Student: The target is an archaeal DUF424 domain-containing protein, with this sequence: MSWFFIKLHTSPNGVVLAVCDAELLGKTIEAEDGLKLEVSEKFYGGEKVDEEELIRLLSEASFSNLLGEKAVKIAIDNGFAHPNSVISFGGVPHLIIMHL

The starting minibinder is: MSEVESLKRYLKSALAMARLLLEEAKNTKDPEEREAAIDRIEFFLQLAEFTRERFKNVSEDEFSKRLREELDEVIDELEDVLEQQ

Backbone model:
């Protein structure tokens, strides 16, 4: 069973869903050239949800920002994005979806 | 080739999200909503900087050059918002 942290950022222009694999929250990912990406608790740190709830949230969001192998795989497997839209930061997959 | 196309697709989505975040920060008057908008920009700037490094050595075609220019402009705008805070 996989867990995810999600946070909804609601605005007049729609809902931005931030998702990361639960084990990534608050960690620092070291990328090429020694640059470090902090997996921001302010951006991703909200509710802890399972896969079923994540899929439901993805179906309702206007934009999604997904960080982590498990979250990205779920989005691709459920048809929310094409694998060709994924990039990697320090071996960690990242995906931004414009649902419209 | 496949990796380059993935970077281009990702960058198009990233630029769209960055512009949304910038618009929210410019138009939000409520202090709590503005603080949240600034937090999103702070994180997204890290992603944009990483993307700029990854896209730095991509092909020299006109489309790639335009995407790099747009990314630089967006990064400058993101930094400006953060500096004003």
């Amino acid at each position: 069973m996989s867990w995810f942290f999600i946070k909804l950022h609601t605005s007049p222009n729609g809902v931005v869903l931030a998702v990361c694999d639960a084990e990534l929250l608050g960690k620092t990912i070291e990328a090429e050239d020694g640059l470090k990406l902090e997996v921001s608790e302010k951006f991703y740190g909200g509710e802890k949800v399972d896969e079923e709830e994540l899929i439901r949230l993805l179906s309702e969001a206007s934009f999604s920002n997904l960080l982590g192998e498990k979250a990205v795989k779920i989005a691709i497997d459920n048809g929310f994005a094409h694998p060709n839209s994924v990039i990697s930061f320090g071996g960690v997959p990242h995906l931004i979806i414009m649902h419209l | 080739m496949s990796e380059v196309e993935s970077l281009k697709r990702y960058l198009k989505s990233a630029l769209a999200m960055a512009r949304l975040l910038l618009e929210e920060a410019k138009n939000t008057k409520d202090p709590e909503e503005r603080e949240a908008a600034i937090d999103r920009i702070e994180f997204f700037l890290q992603l944009a900087e990483f993307t700029r490094e990854r896209f730095k050595n991509v092909s020299e075609d006109e489309f790639s050059k335009r995407l790099r220019e747009e990314l630089d402009e967006v990064i400058d705008e993101l930094e400006d918002v953060l500096e004003q805070q």

Tutor: Every structure and every effect on binding we discuss is computed rather than measured.

Student: Is there any binding penalty from tyrosine in place of the binder's Phe43?

Tutor: None; it's a predicted bonus. The ring still lies against the target's Leu37, Ser40, Phe43 and Tyr44, and now there is also a hydrogen bond to Tyr44. The hydroxyl probably helps by adding a polar link without sacrificing any packing. This becomes the best design so far.

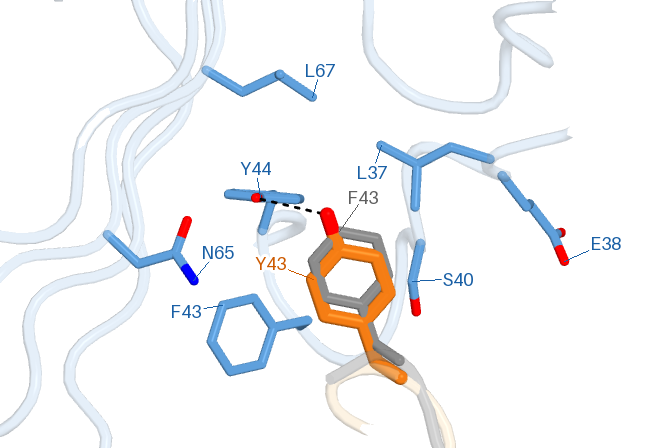
Tyrosine in place of the binder's Phe43, near target Leu37, Ser40, Phe43 and Tyr44, with the old side chain gray, the new one orange and the target's residues blue. Dashes in these pictures mark polar contacts in a single prediction; the discussion ignores those that don't recur across predictions.

Student: Would asparagine in place of the binder's Ser13 tighten or loosen the grip on the target?

Tutor: Neither, the prediction suggests. Both residues touch the target's Ile96 and hydrogen-bond to its backbone, though asparagine gives up contact with Met98. Either small polar side chain seems adequate, and serine stays.

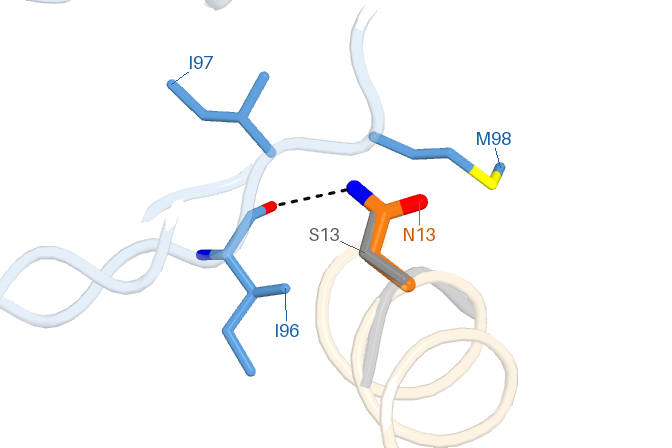
Asparagine in place of the binder's Ser13, with target Ile96 and Met98.

Student: With valine in place of the binder's Ala14, would you call the result a stronger or weaker binder?

Tutor: Weaker, as modelled. Valine only grazes the target's Ile96, as alanine does. Meanwhile, the binder's Ala16 loses the target's Phe63, and its Met17 loses Asn65 and Ile96. The branched side chain may disturb how the first helix sits, so alanine remains.

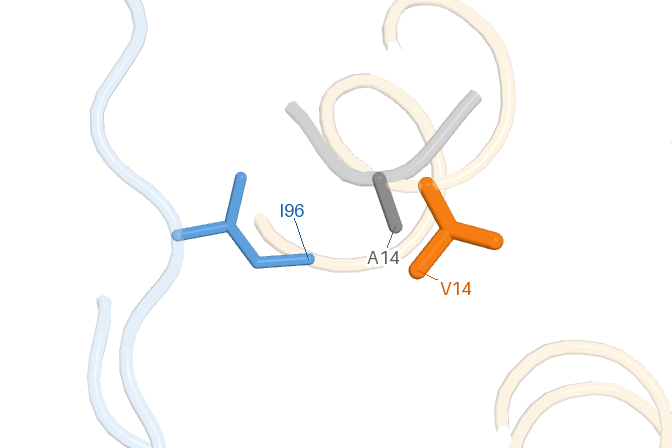
Valine in place of the binder's Ala14, with target Ile96.

Student: Does binding survive glutamine in place of the binder's Tyr10 intact?

Tutor: No, it is predicted to weaken greatly. Tyrosine rests against the target's Ile87, His94 and Ile96 and hydrogen-bonds to His94. With glutamine, no reliable bound arrangement emerges. A flexible amide presumably cannot cover that largely hydrophobic patch as a ring does. Tyrosine is kept.

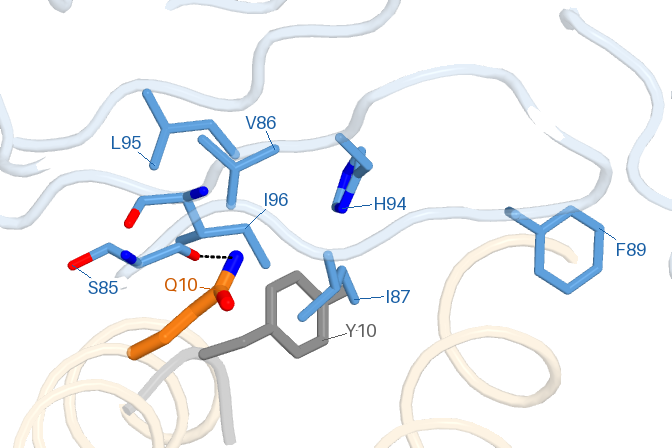
Glutamine in place of the binder's Tyr10, with target Ile87, His94 and Ile96.

Student: Any penalty from tyrosine in place of the binder's Leu47?

Tutor: Yes, a computed penalty. Tyrosine keeps leucine's contacts with the target's Leu37, Phe89 and His94, and adds a hydrogen bond to His94. But the binder's Tyr10 loses its own bond to that histidine, and Met17 parts from the target's Asn65 and Ile96. The larger ring may unsettle its neighbours, which new contacts farther along the second helix don't offset. Leucine stays.

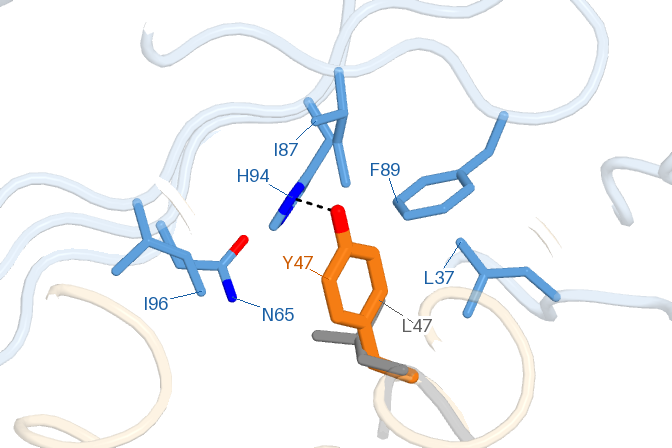
Tyrosine in place of the binder's Leu47, with target Leu37, Phe89 and His94.

Student: Would aspartate in place of the binder's Glu24 tighten or loosen the grip?

Tutor: Tighten it, by prediction. Glutamate hydrogen-bonds to the target's Ser11, whereas aspartate bonds to both Ser11 and Asn13. The shorter side chain seems to hold the same charge in a better spot. This is now the best design so far.

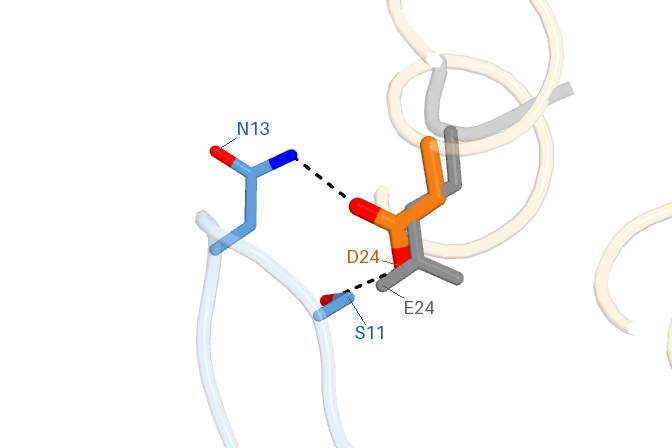
Aspartate in place of the binder's Glu24, with target Ser11 and Asn13.

Student: Is the binder stronger or weaker with alanine in place of its Leu20 and methionine in place of its Arg40?

Tutor: Weaker is the expectation. Alanine still touches the target's Phe63 but no longer reaches Asn13. Methionine lies against the target's His9 and Phe43 as arginine does, without the charge. Either the lost bulk or the lost charge could be responsible, and neither change is kept.

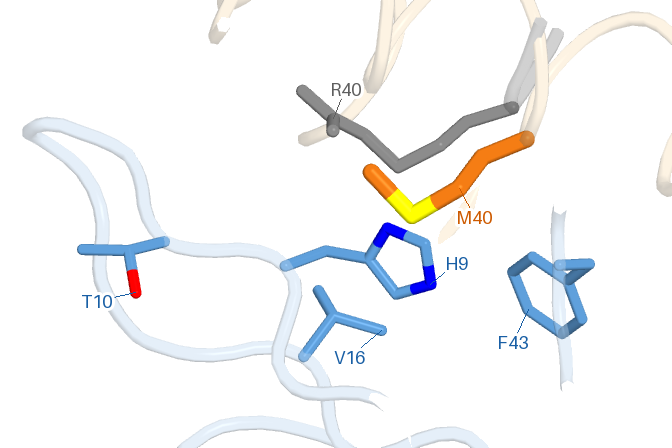
Methionine in place of the binder's Arg40, with target His9 and Phe43.

Student: Does binding survive glutamine in place of the binder's Arg9, together with tryptophan in place of its Gln46?

Tutor: No, modelled binding weakens sharply. Arginine leans on the target's Asn84, while its replacement only brushes Ser85. Tryptophan spreads across the target's Lys36, Leu37 and Glu38, but forfeits Gln46's hydrogen bond to the Glu38 backbone. Broader contact may be a poor trade for that bond, though the blame can't be divided between the changes. Both are dropped.

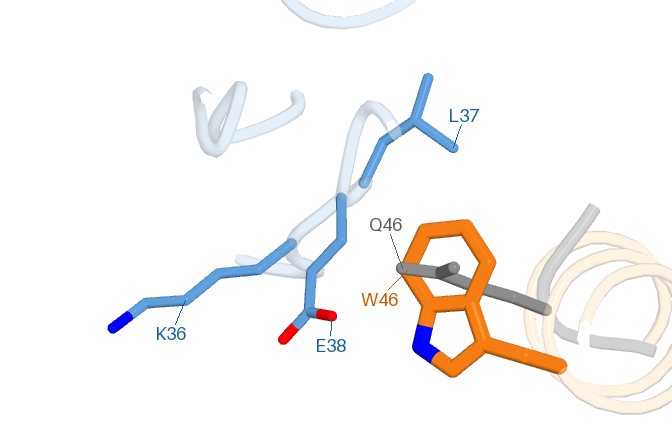
Tryptophan in place of the binder's Gln46, with target Lys36, Leu37 and Glu38.

Student: Any penalty from glutamate in place of the binder's Ala16 and glutamate in place of its Asp24?

Tutor: Yes, a large predicted one. Glu16 puts a charge against the target's hydrophobic Phe63 and Met98, where alanine simply touches Phe63. Glu24 stays beside the target's Ser11 but loses the hydrogen bonds to it and Asn13. We have already seen aspartate favored there, and the poorly placed charge at 16 plausibly adds to the cost. Neither carries forward.

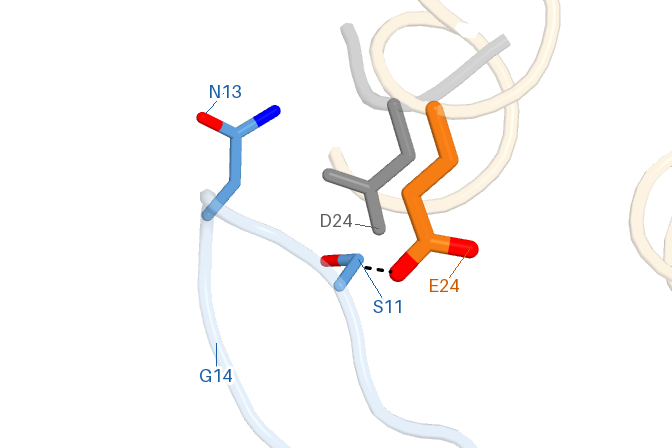
Glutamate in place of the binder's Asp24, with target Ser11 and Asn13.

Student: Would asparagine in place of the binder's Leu47 tighten or loosen the grip?

Tutor: Loosen it, in the model. Asparagine hydrogen-bonds to the target's His94 but gives up leucine's packing against Leu37 and His94. Tyrosine gains a bond to that histidine too, and also fares worse, so a snug nonpolar fit appears to matter more here. Leucine remains.

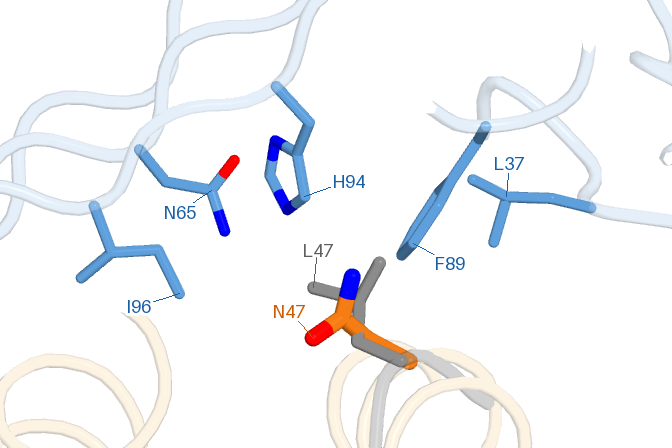
Asparagine in place of the binder's Leu47, with target Leu37 and His94.

Student: With glycine in place of the binder's Ser6 and lysine in place of its Glu23, would you call it stronger or weaker?

Tutor: Much stronger, as computed. Glycine gives up serine's hydrogen bond to the target's Asn84 backbone, but the binder's Met1 now touches His82 and bonds to Asn84 through its own backbone. Lysine settles against the target's Asn13, which glutamate hardly reaches. The binder's Tyr10 also gains the target's Leu95, while its Arg9 and Asp24 lose some packing. The first helix may be seating itself differently, but neither change can be credited alone. Together they give the best design so far.

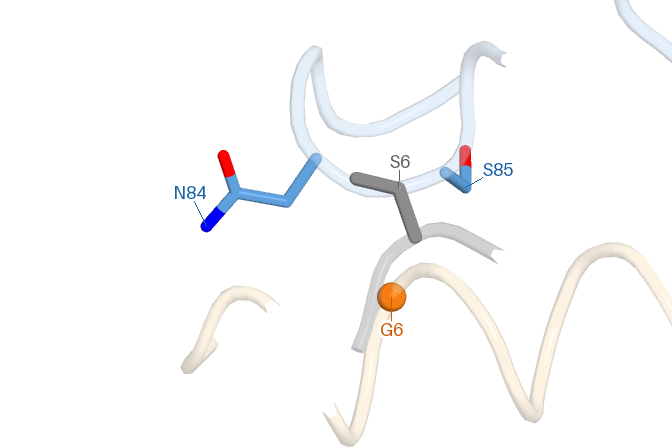
Glycine in place of the binder's Ser6, with target Asn84 and Ser85 and the old binder laid onto the new pose.

Student: Does binding survive isoleucine in place of the binder's Thr51 intact?

Tutor: Yes, predicted binding is about the same. Threonine skims the target's Ile87 and Phe89, isoleucine only Phe89, and a little packing shifts elsewhere. The position seems too peripheral to reward extra hydrophobicity, so threonine stays.

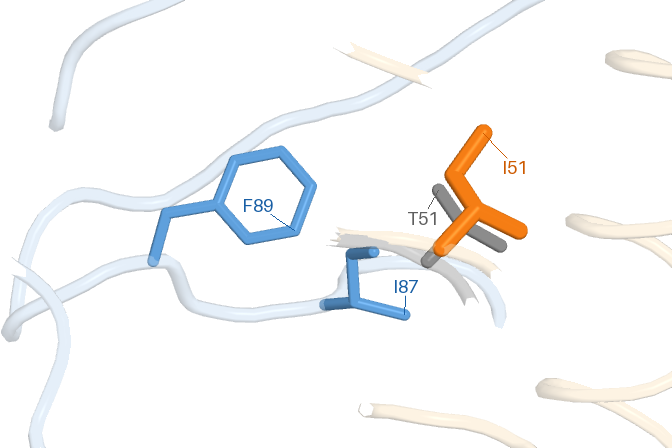
Isoleucine in place of the binder's Thr51, with target Ile87 and Phe89.

Student: Any penalty from leucine in place of the binder's Tyr10, plus tyrosine in place of its Leu47?

Tutor: Yes, a severe one is predicted. The mutant has no dependable pose from which to read contacts. Tyr47 alone is harmful but still allows a pose, whereas glutamine at 10 does not. That points toward the loss of Tyr10, with its ring and its bond to the target's His94, though Leu10 isn't tested alone. Both changes are discarded.

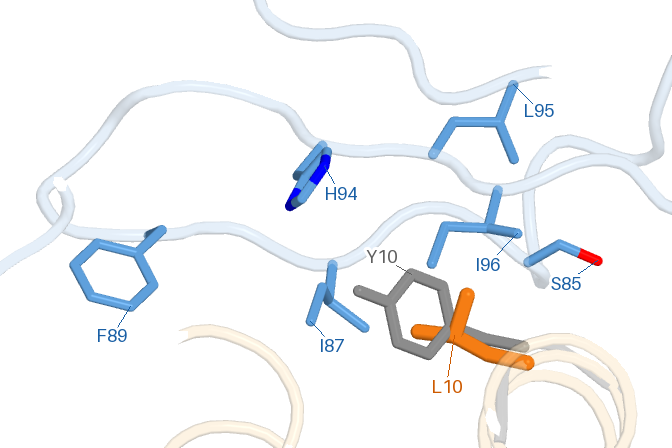
Leucine in place of the binder's Tyr10, with target Ile87, His94, Leu95 and Ile96.

Student: Would phenylalanine in place of the binder's Leu21 and leucine in place of its Phe50 tighten or loosen the grip?

Tutor: Tighten it, the model indicates. Leu21 has no consistent contact with the target, but phenylalanine reaches the target's Val16 and Phe43. Leu50 keeps the target's Leu35, Leu37 and Phe89 while letting go of Ala31 and Lys36. The new hydrophobic contact is a plausible source of the gain, but the changes aren't separated. Both enter the best design so far.

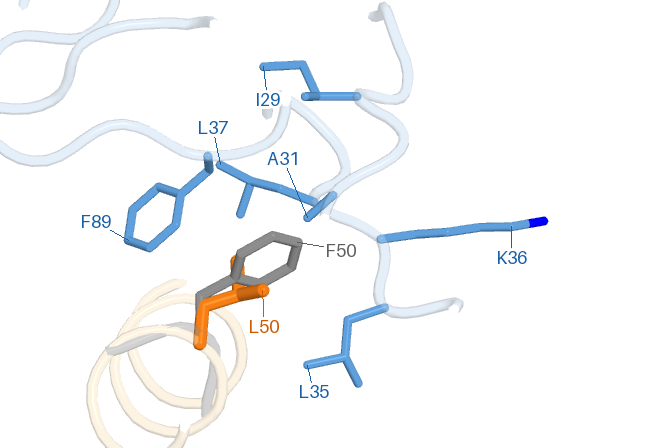
Leucine in place of the binder's Phe50, with target Ala31, Leu35, Lys36, Leu37 and Phe89.

Student: Is the binder stronger or weaker with leucine in place of its Met17?

Tutor: Neither; its predicted strength is comparable. Leucine loses the target's Asn65 but retains Val16, Phe63 and Ile96, and those hydrophobic partners are probably what count. Methionine is kept.

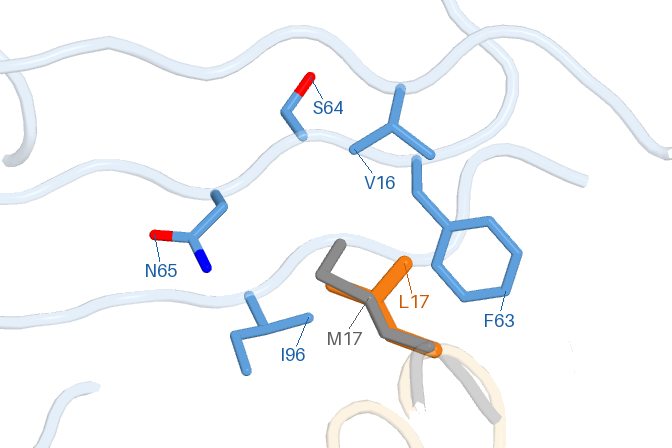
Leucine in place of the binder's Met17, with target Val16, Phe63, Asn65 and Ile96.

Student: Does binding survive lysine in place of the binder's Glu3 and glutamine in place of its Asn27?

Tutor: Yes, it is expected to stay intact, with no real gain. Position 3 scarcely meets the target's Asn84 with either charge. Gln27 adds a hydrogen bond to the target's Asn13 that asparagine lacks, but a bond at the rim may be worth little in competition with water. Neither change is adopted.

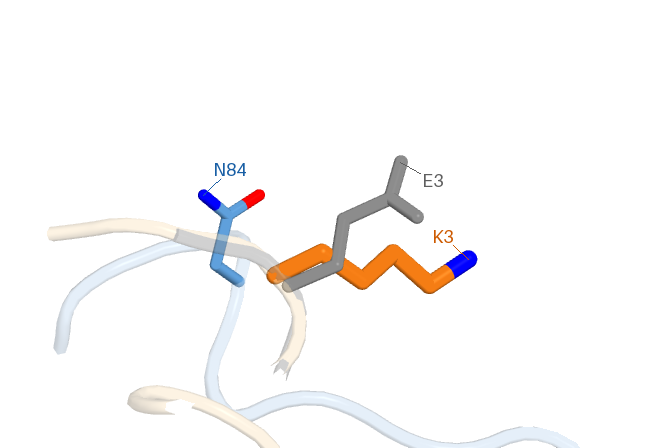
Lysine in place of the binder's Glu3, with target Asn84.

Student: Which design comes out best overall?

Tutor: The one carrying Gly6, Phe21, Lys23, Asp24, Tyr43 and Leu50. It is predicted to bind far better than the start, with a confidently modelled interface. Its sequence is: MSEVEGLKRYLKSALAMARLFLKDAKNTKDPEEREAAIDRIEYFLQLAELTRERFKNVSEDEFSKRLREELDEVIDELEDVLEQQ

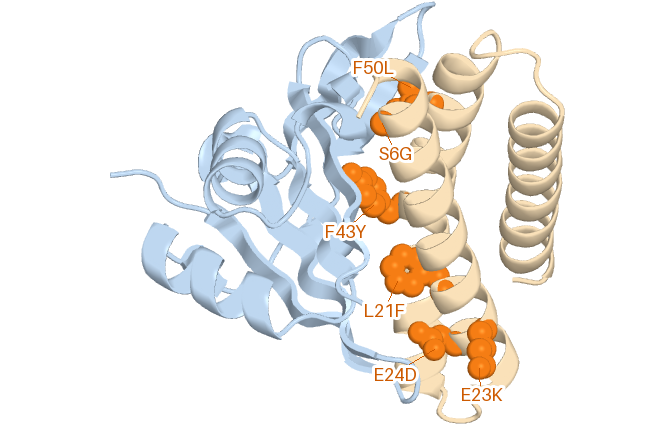
The whole final complex, with the target pale blue, the binder pale orange and the side chains that differ from the start as orange spheres.

Student: So what does this target want from a binder?

Tutor: The predictions favor two helices covering its hydrophobic strand residues, with well-placed hydrogen bonds around them. On the first helix, they favor tyrosine at 10 against the target's Ile87, His94 and Ile96, and methionine or leucine at 17 against its Val16 and Phe63. On the second, they favor tyrosine at 43, bonded to the target's Tyr44, and leucine at 47 against its Leu37, Phe89 and His94.

Toward the edges, the binder does well with a short acid at 24 for the target's Ser11 and Asn13. Gly6 with Lys23, and Phe21 with Leu50, are favored as pairs. Arg9, Ala16, Leu20, Arg40 and Gln46 are worth keeping, although the evidence comes only from double mutants.

The predictions argue against replacing the binder's Tyr10, putting valine at 14, or using a bulky or polar residue at 47. Less certainly, they discourage a charge at 16. An added hydrogen bond appears most useful when it leaves the surrounding packing undisturbed.